# A nanobody against a Rhodanobacteraceae 23S rRNA-associated protein

The surface covered by the nanobody on this 23S rRNA-associated protein had two parts: a helical face with hydrophobic side chains among polar and charged ones, and a loop flanked by acidic residues.

Target sequence: MALKPGHYRLLVWQEAMRLVRQVYLVTDGMPGKERYGLQSQIRRAVTSIPSNIAEGAARGSKAEYMRFLQIARGSLMELDTQLLLGQDLGYLGYDDGLRSAMESVLVKLNGLISSKQTGGKRA

Starting nanobody: QVQLQESGGGLVQAGGSLRLSCAASGSTISAYLMTWYRQAPGKQREWVATMYPNGGTMYASSVEGRFTLSRDNAKNTVYLQMNSLKPEDTAVYYCNLQRGRASYWGQGTQVTVSS

Predicted complex (target, then binder):
């Protein structure tokens, strides 16, 4: 029987999976001396994004879902910082496609986090 | 010194196809990021697709499944095959070569898709 978890339908999870593929393409040209350094760190940060979205979606509560979405957003911010470091160190070039993909994931994460927080009544 | 020349634009009916070319001189396309952008009148420039040095490709969601990047390293040329064209694909298409922080642009080629 095939596994059909609900997160497969989430656009943000689908985009995060594509972002992982893109970051692997981007970092493939980094020097071998960074294989276990910055390259490894970047790849760990990006793979954490869809992983935490999936884990949050599998939890049985809104609070746990929210917590993992916030962890995913944190990993996206870590990724952004590490990619900028790679650019500053001369390992990575400017990549509008990558920035566009990251922004799309961020917007969707922020939208989900905002909607799940439902402040509803004001303070 | 780096020069990019786009070609292959034109007028086409919705549902039709065009193939854009970007011929480069002064730099080797397989060593750097090669990107297509487009800009419609009154709108911001939009990323369309990127070819990475290892041959991997990524596409904007608005064109994925319809547009295909390829390259011919012997001709130092990148191609954008555009199928199932829609009126919203109407724009000037620009080729970009990104060498580190240095960015090189072609003059652009007009694509017009009539409804």
């Amino acid at each position: 029987m095939a596994l059909k978890p609900g997160h497969y339908r989430l656009l943000v999870w689908q985009e995060a999976m594509r972002l992982v593929r893109q970051v692997y393409l981007v970092t493939d040209g980094m020097p071998g001396k960074e294989r276990y350094g910055l390259q490894s760190q970047i790849r760990r940060a990006v793979t954490s994004i869809p992983s935490n979205i999936a884990e949050g979606a599998a939890r049985g509560s809104k609070a746990e879902y929210m917590r993992f979405l916030q962890i995913a957003r944190g990993s996206l911010m870590e990724l952004d910082t590490q990619l900028l470091l790679g650019q500053d160190l001369g390992y990575l070039g400017y990549d509008d496609g990558l920035r566009s993909a990251m922004e799309s994931v961020l917007v969707k994460l922020n939208g989900l986090i905002s909607s799940k927080q439902t402040g509803g009544k004001r303070a | 010194q780096v020069q990019l020349q786009e070609s292959g634009g034109g007028l086409v009916q919705a549902g039709g196809s065009l193939r854009l070319s970007c011929a480069a001189s002064g730099s080797t396309i397989s060593a750097y990021l090669m990107t297509w952008y487009r800009q419609a009148p009154g709108k911001q420039r939009e990323w369309v697709a990127t070819m990475y040095p290892n041959g991997g490709t990524m596409y904007a969601s608005s064109v994925e499944g319809r547009f295909t990047l390829s390259r011919d390293n012997a001709k130092n040329t990148v191609y954008l095959q555009m199928n199932s064209l829609k009126p919203e694909d109407t724009a000037v298409y620009y080729c970009n070569l990104q060498r580190g922080r240095a960015s090189y642009w072609g003059q652009g080629t007009q694509v017009t898709v009539s409804s």

Residues are numbered sequentially along each chain, without an antibody numbering scheme. CDR2 lay along the target helix from Arg18 to Asp28, while CDR1, CDR3 and part of the framework met the stretch from Asp88 to Gly97. All structures and outcomes here were computed, and none was measured. Each design was built on and compared with the best one so far, called the template.

## The CDR2 and CDR3 contacts

The first design carried Tyr52Glu/Thr57Ile in CDR2. Tyr52 had rested against target Leu25, Val26 and Asp95 and hydrogen-bonded to Gln22 and Asp95, while the backbone of Thr57 bonded to target Arg21. With these substitutions, predicted affinity fell sharply. No reliable pose emerged. A carboxylate near target Asp95 was a plausible liability, though either change could have contributed.

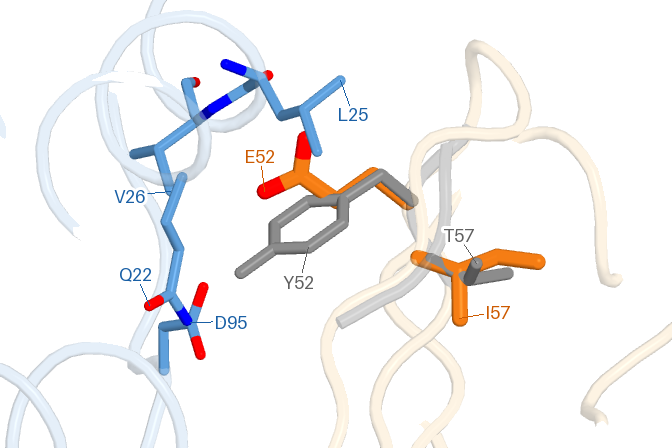
Tyr52Glu/Thr57Ile near target Gln22, Leu25, Val26 and Asp95, with old side chains gray, new ones orange and target residues blue. Here and below, any dashes link polar atoms that lie close in one sampled model; the text goes by what most predictions agree on, which may be fewer bonds.

In CDR3, Gln98Arg/Arg101Phe replaced a glutamine lying against target Tyr94 and an arginine salt-bridged to target Asp88. This variant showed a large loss in computed affinity. Its placement was uncertain, and losing the charge pair was only one possible cause.

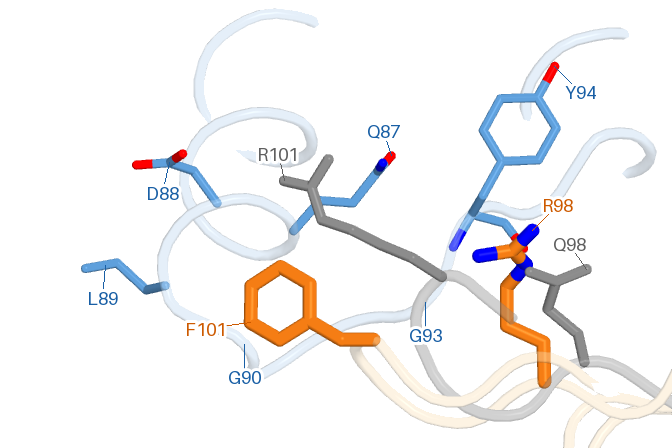
Gln98Arg/Arg101Phe with target Asp88, Gly93 and Tyr94.

Tyr52Phe/Tyr59Ile removed the hydroxyl that reached target Gln22 and Asp95, and changed a CDR2 tyrosine with no lasting target contact. Engineered into the template, the pair greatly loosened predicted binding. The model found no convincing complex, hinting that the ring alone was insufficient at position 52.

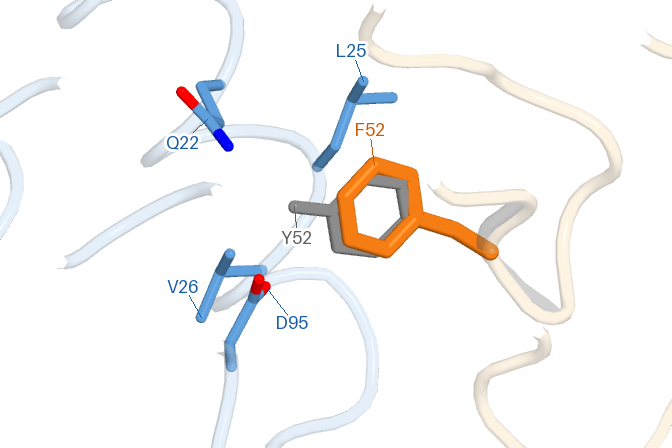
Tyr52Phe beside target Gln22, Leu25, Val26 and Asp95.

Tyr52Phe/Thr57Leu removed the same hydroxyl, along with the threonine whose backbone met target Arg21. The variant was predicted to lose much of its affinity. Again no pose was dependable. The shared phenylalanine was the natural suspect, but it was never tested alone.

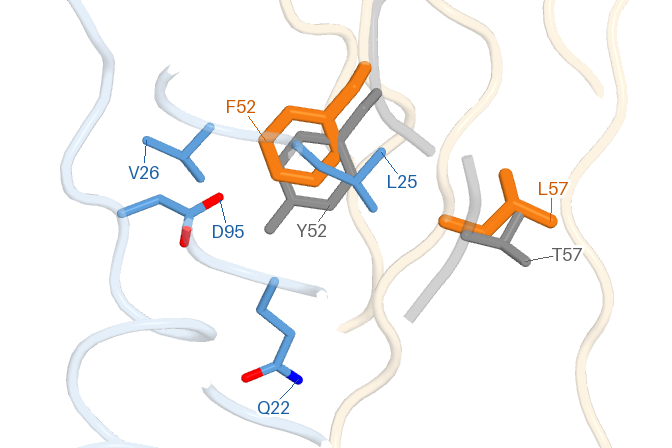
Tyr52Phe/Thr57Leu near target Gln22, Leu25, Val26 and Asp95.

Gly56Leu added a side chain where CDR2 had only grazed target Leu25. Here the modelled binding was weaker than the template's. The leucine contacted target Gln22 and Leu25, but the nanobody shifted. Its Trp47 gained contact with target Asp96, while Asn54, Thr57 and Met58 let go of target Asp28, Arg21 and Leu25, respectively. The bulk probably displaced CDR2 from its seat.

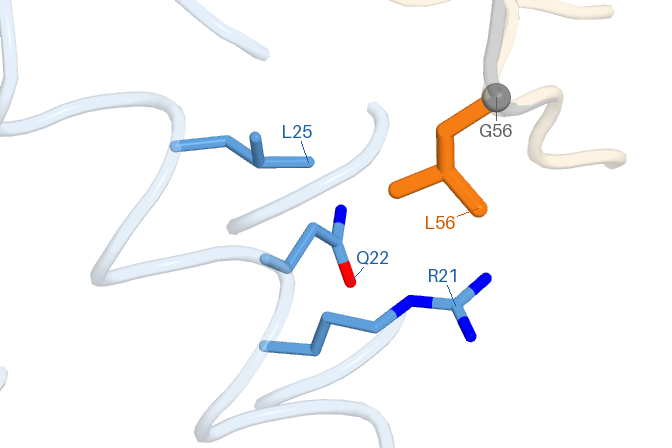
Gly56Leu with target Arg21, Gln22 and Leu25.

## The acidic rim

Asn54Lys changed the CDR2 residue that hydrogen-bonded to target Asp28. In the prediction, this variant bound about as strongly as the template, which was retained. The lysine formed a salt bridge with Asp28 and bonded to its backbone, and nanobody Leu33 reached target Gly93. Perhaps the charge pair barely repaid the cost of ordering a flexible side chain.

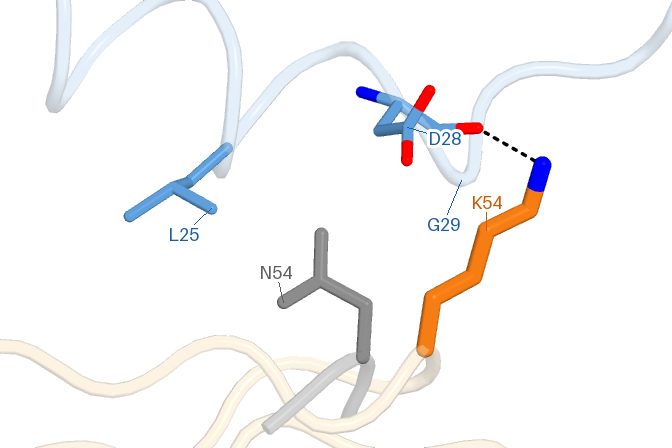
Asn54Lys with target Leu25, Asp28 and Gly29.

Leu33Ala/Asn54Asp shortened the CDR1 leucine resting on target Asp95 and put an acid in place of the partner of target Asp28. Predicted affinity dropped steeply. No trustworthy pose remained, and repulsion from Asp28 could not be separated from lost packing.

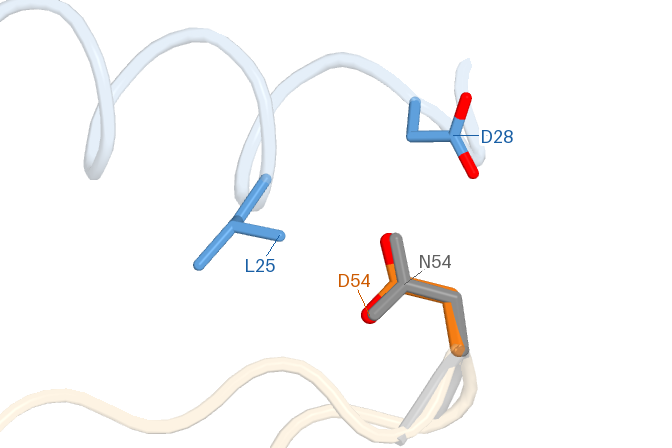
Asn54Asp near target Leu25 and Asp28.

Leu33Phe/Tyr52Glu altered two residues that touched target Asp95, the tyrosine also contacting the helix. The computed result was a large loss in affinity. The complex was poorly defined, as with the earlier Glu52 design, so little could be concluded about Phe33.

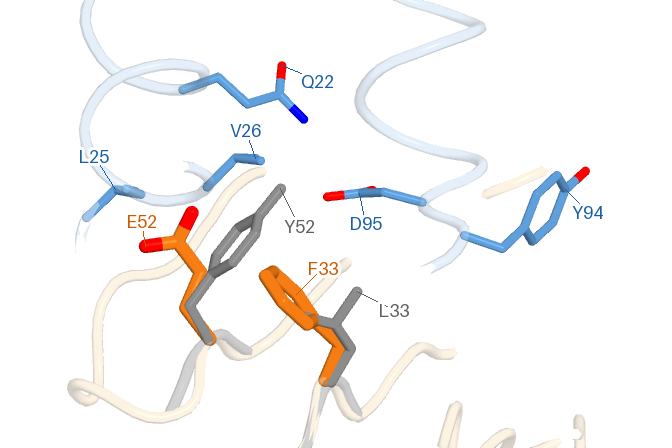
Leu33Phe/Tyr52Glu near target Gln22, Leu25, Val26, Tyr94 and Asp95.

Gly100Asp/Arg101Tyr replaced a CDR3 glycine that brushed target Gly93 and Tyr94, and the arginine paired with target Asp88. Together they loosened modelled binding severely. No clear pose was found. Making CDR3 more negative probably suited this acidic region poorly, though the glycine's flexibility may also have mattered.

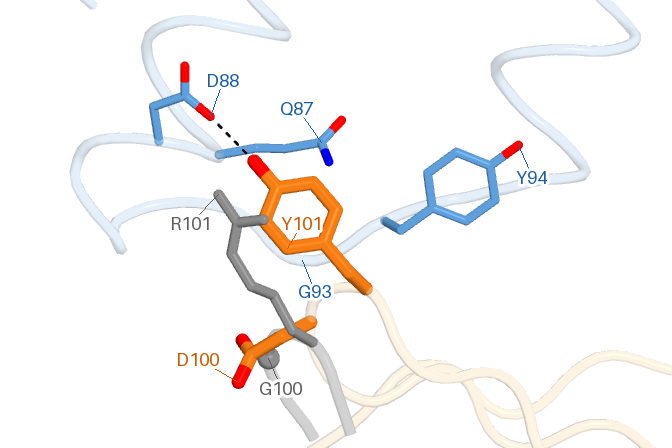
Gly100Asp/Arg101Tyr with target Asp88, Gly93 and Tyr94.

## The target loop and the neighbouring helix

Gln98Asn shortened the CDR3 side chain lying against target Tyr94. The variant was predicted to gain affinity and became the template. Asn98 touched target Gly93 and Tyr94 and hydrogen-bonded to the Tyr94 backbone, while nanobody Arg101 added a bond to the backbone of target Asp88. The shorter amide apparently sat at a better distance from the loop's main chain.

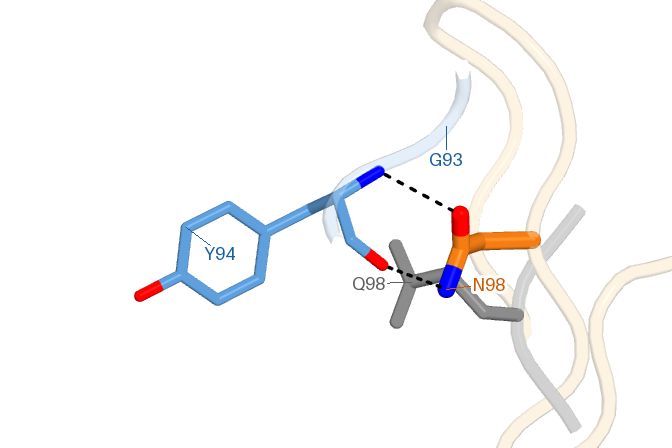
Gln98Asn with target Gly93 and Tyr94.

Tyr52Pro removed the side chain that still covered target Leu25 and Val26 and bonded to Gln22 and Asp95. Its computed binding was far weaker than the template's. The nanobody had no settled position. Proline cannot donate hydrogen bonds and may also have distorted CDR2.

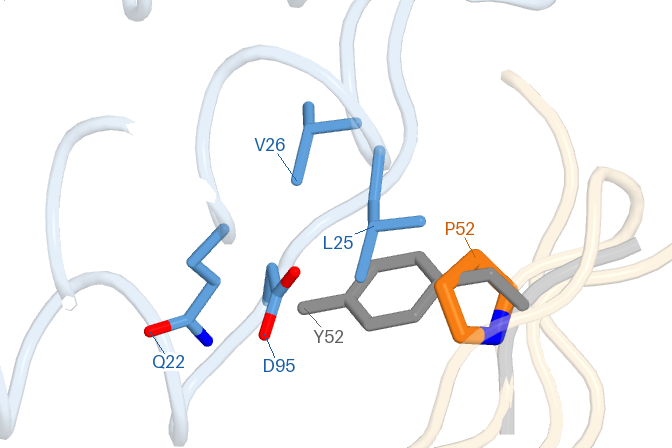
Tyr52Pro near target Gln22, Leu25, Val26 and Asp95.

Leu33His put a polar ring where CDR1 leaned on target Asp95. The model suggested binding about as strong as the template's, and the leucine stayed. The histidine instead touched target Gly93 and bonded to its backbone, apparently trading one modest contact for another.

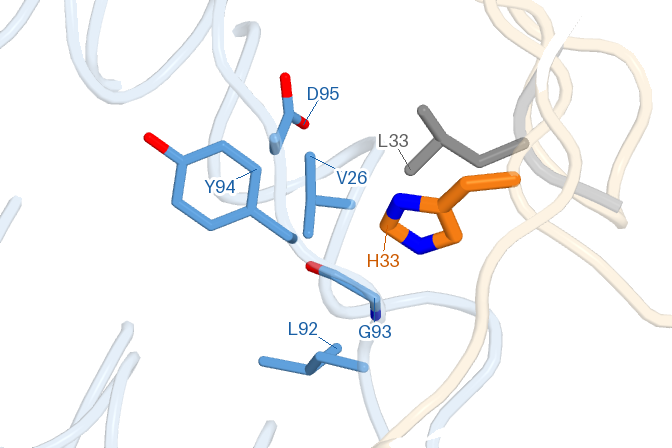
Leu33His with target Val26, Gly93, Tyr94 and Asp95.

Tyr52Ile offered a branched hydrocarbon in place of the ring over target Leu25 and Val26. With it, expected affinity fell sharply. No credible pose was obtained, suggesting that hydrophobicity alone did not satisfy this site.

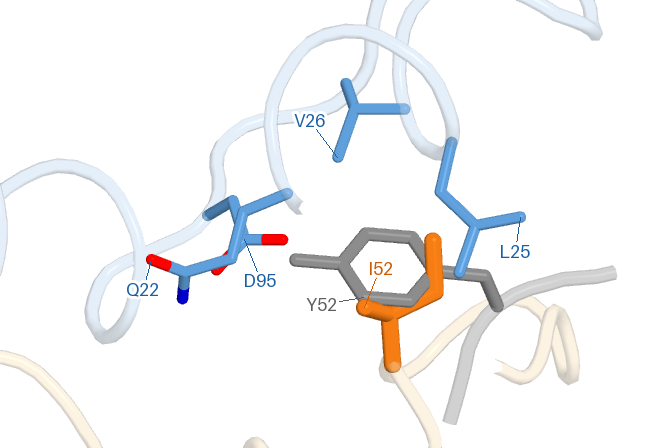
Tyr52Ile with target Gln22, Leu25, Val26 and Asp95.

Asn98Arg replaced the amide that touched target Gly93 and bonded to the Tyr94 backbone. This variant showed a loss in predicted affinity. Arginine still lay against both residues, but made neither that hydrogen bond nor a salt bridge to nearby target Asp95. The bond was probably lost without compensation.

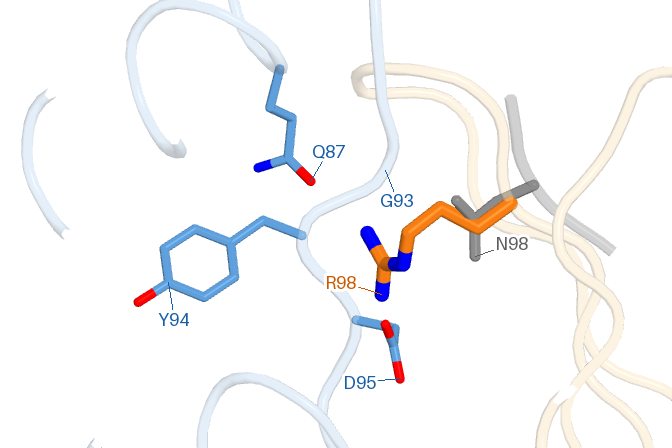
Asn98Arg with target Gly93, Tyr94 and Asp95.

Tyr52His/Asn54Trp changed both the CDR2 tyrosine spanning target Gln22, Leu25, Val26 and Asp95 and the asparagine bonded to target Asp28. The substitutions greatly loosened predicted binding. Without a dependable pose, neither could be singled out.

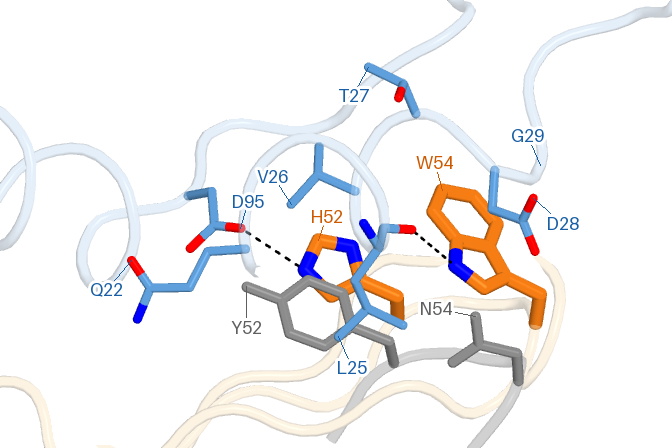
Tyr52His/Asn54Trp with target Gln22, Leu25, Val26, Asp28 and Asp95.

Asn98Met/Arg99Trp replaced the amide bonded to the target Tyr94 backbone and a CDR3 arginine with no persistent target contact. The variant was predicted to gain a great deal of affinity and became the template. Met98 lay against target Gly93 and Asp95. Trp99 nestled against target Gly29, Tyr91 and Leu92 and hydrogen-bonded to the Gly90 backbone.

Elsewhere, nanobody Leu33 met target Gly93, and Met58 and the Tyr59 backbone engaged target Arg18. Hydrogen bonds from Tyr37, Tyr52 and Arg101 to target Asp96, Asp95 and Asp88, respectively, disappeared. Burying the indole on a previously little-used patch plausibly outweighed these losses, although neither substitution was tested alone.

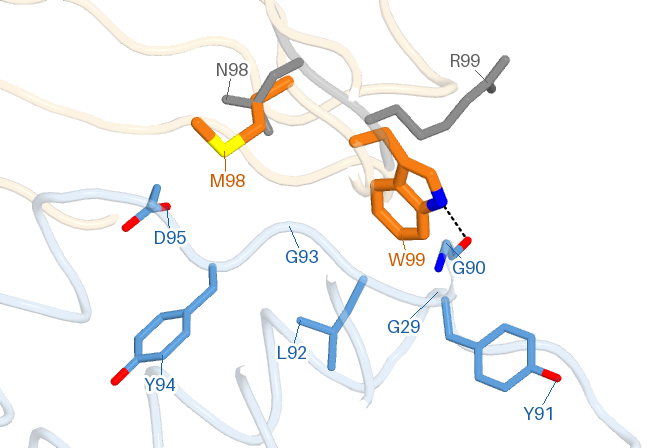
Asn98Met/Arg99Trp with target Gly29 and the Gly90 to Asp95 loop.

Tyr52Met replaced a tyrosine that now bonded only to target Gln22 while still covering Leu25 and Val26. Modelled binding was far weaker than the template's. The pose was unresolved, so a flexible nonpolar chain seemed no better a replacement than a branched one.

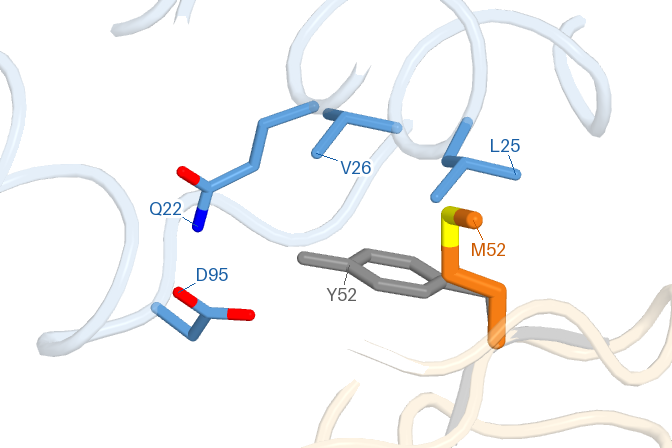
Tyr52Met near target Gln22, Leu25, Val26 and Asp95.

Tyr52Asn/Tyr59Gln exchanged that same tyrosine and the one whose backbone bonded to target Arg18. This variant was predicted to bind more strongly and became the template. Asn52 touched target Leu25 and hydrogen-bonded to its backbone and to Asp28, while Gln59 kept the Arg18 bond. Nanobody Leu33 reached target Val26, and Tyr37 bonded to the backbone of target Asp96 and Gly97. Met58 left target Leu25, and Arg101 lost its salt bridge to target Asp88. The small amide seemed to have found polar partners different from the tyrosine's, but Gln59 may share the credit.

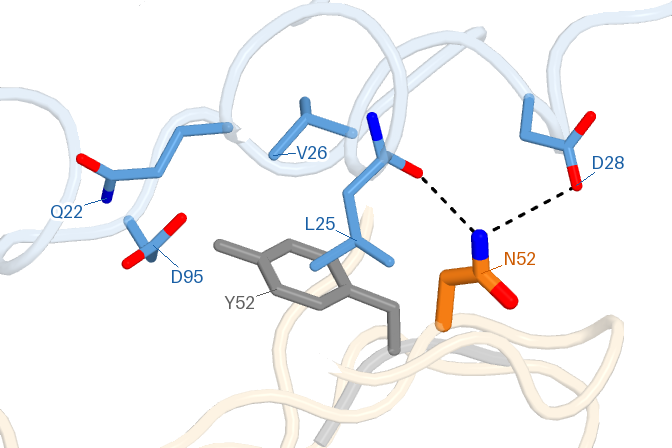
Tyr52Asn with target Gln22, Leu25, Val26, Asp28 and Asp95.

## The whole interface

The best design carried Tyr52Asn/Tyr59Gln/Asn98Met/Arg99Trp, with Met98 standing where the starting nanobody had glutamine. Its interface was modelled with confidence, and its predicted binding was far stronger than at the start.

Final nanobody: QVQLQESGGGLVQAGGSLRLSCAASGSTISAYLMTWYRQAPGKQREWVATMNPNGGTMQASSVEGRFTLSRDNAKNTVYLQMNSLKPEDTAVYYCNLMWGRASYWGQGTQVTVSS

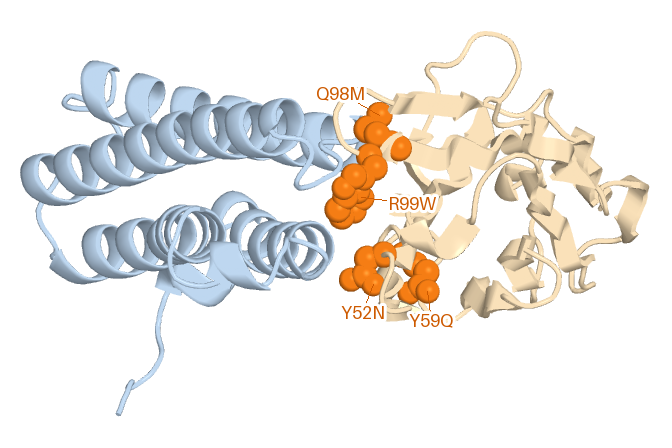
The final complex, with the target pale blue, the nanobody pale orange and side chains that differ from the start as orange spheres.

Along the target loop, the predictions favored packing combined with main-chain hydrogen bonds. The largest gain came with Met98 beside Trp99, whose broad ring covered target Gly29, Tyr91 and Leu92. In the final model, nanobody Gly100 also bonded backbone to backbone with target Leu92, and Leu33 bridged the target's helix and loop.

On the helix, they favored a hydrogen-bonding side chain at nanobody position 52, either tyrosine or asparagine paired with Gln59, and a donor such as asparagine or lysine at 54, facing target Asp28. Nanobody Met58 lay along target Arg18, Arg21 and Gln22. The framework supplied complementary charges, with Glu64 against target Arg18 and Arg21, and Arg45 against target Asp96.

The predictions disfavored nonpolar replacements at nanobody position 52, leucine in place of Gly56, and arginine at 98. Designs that added acids at 52, 54 or 100, or put an aromatic residue at 101, also fared badly, though always with a second substitution present.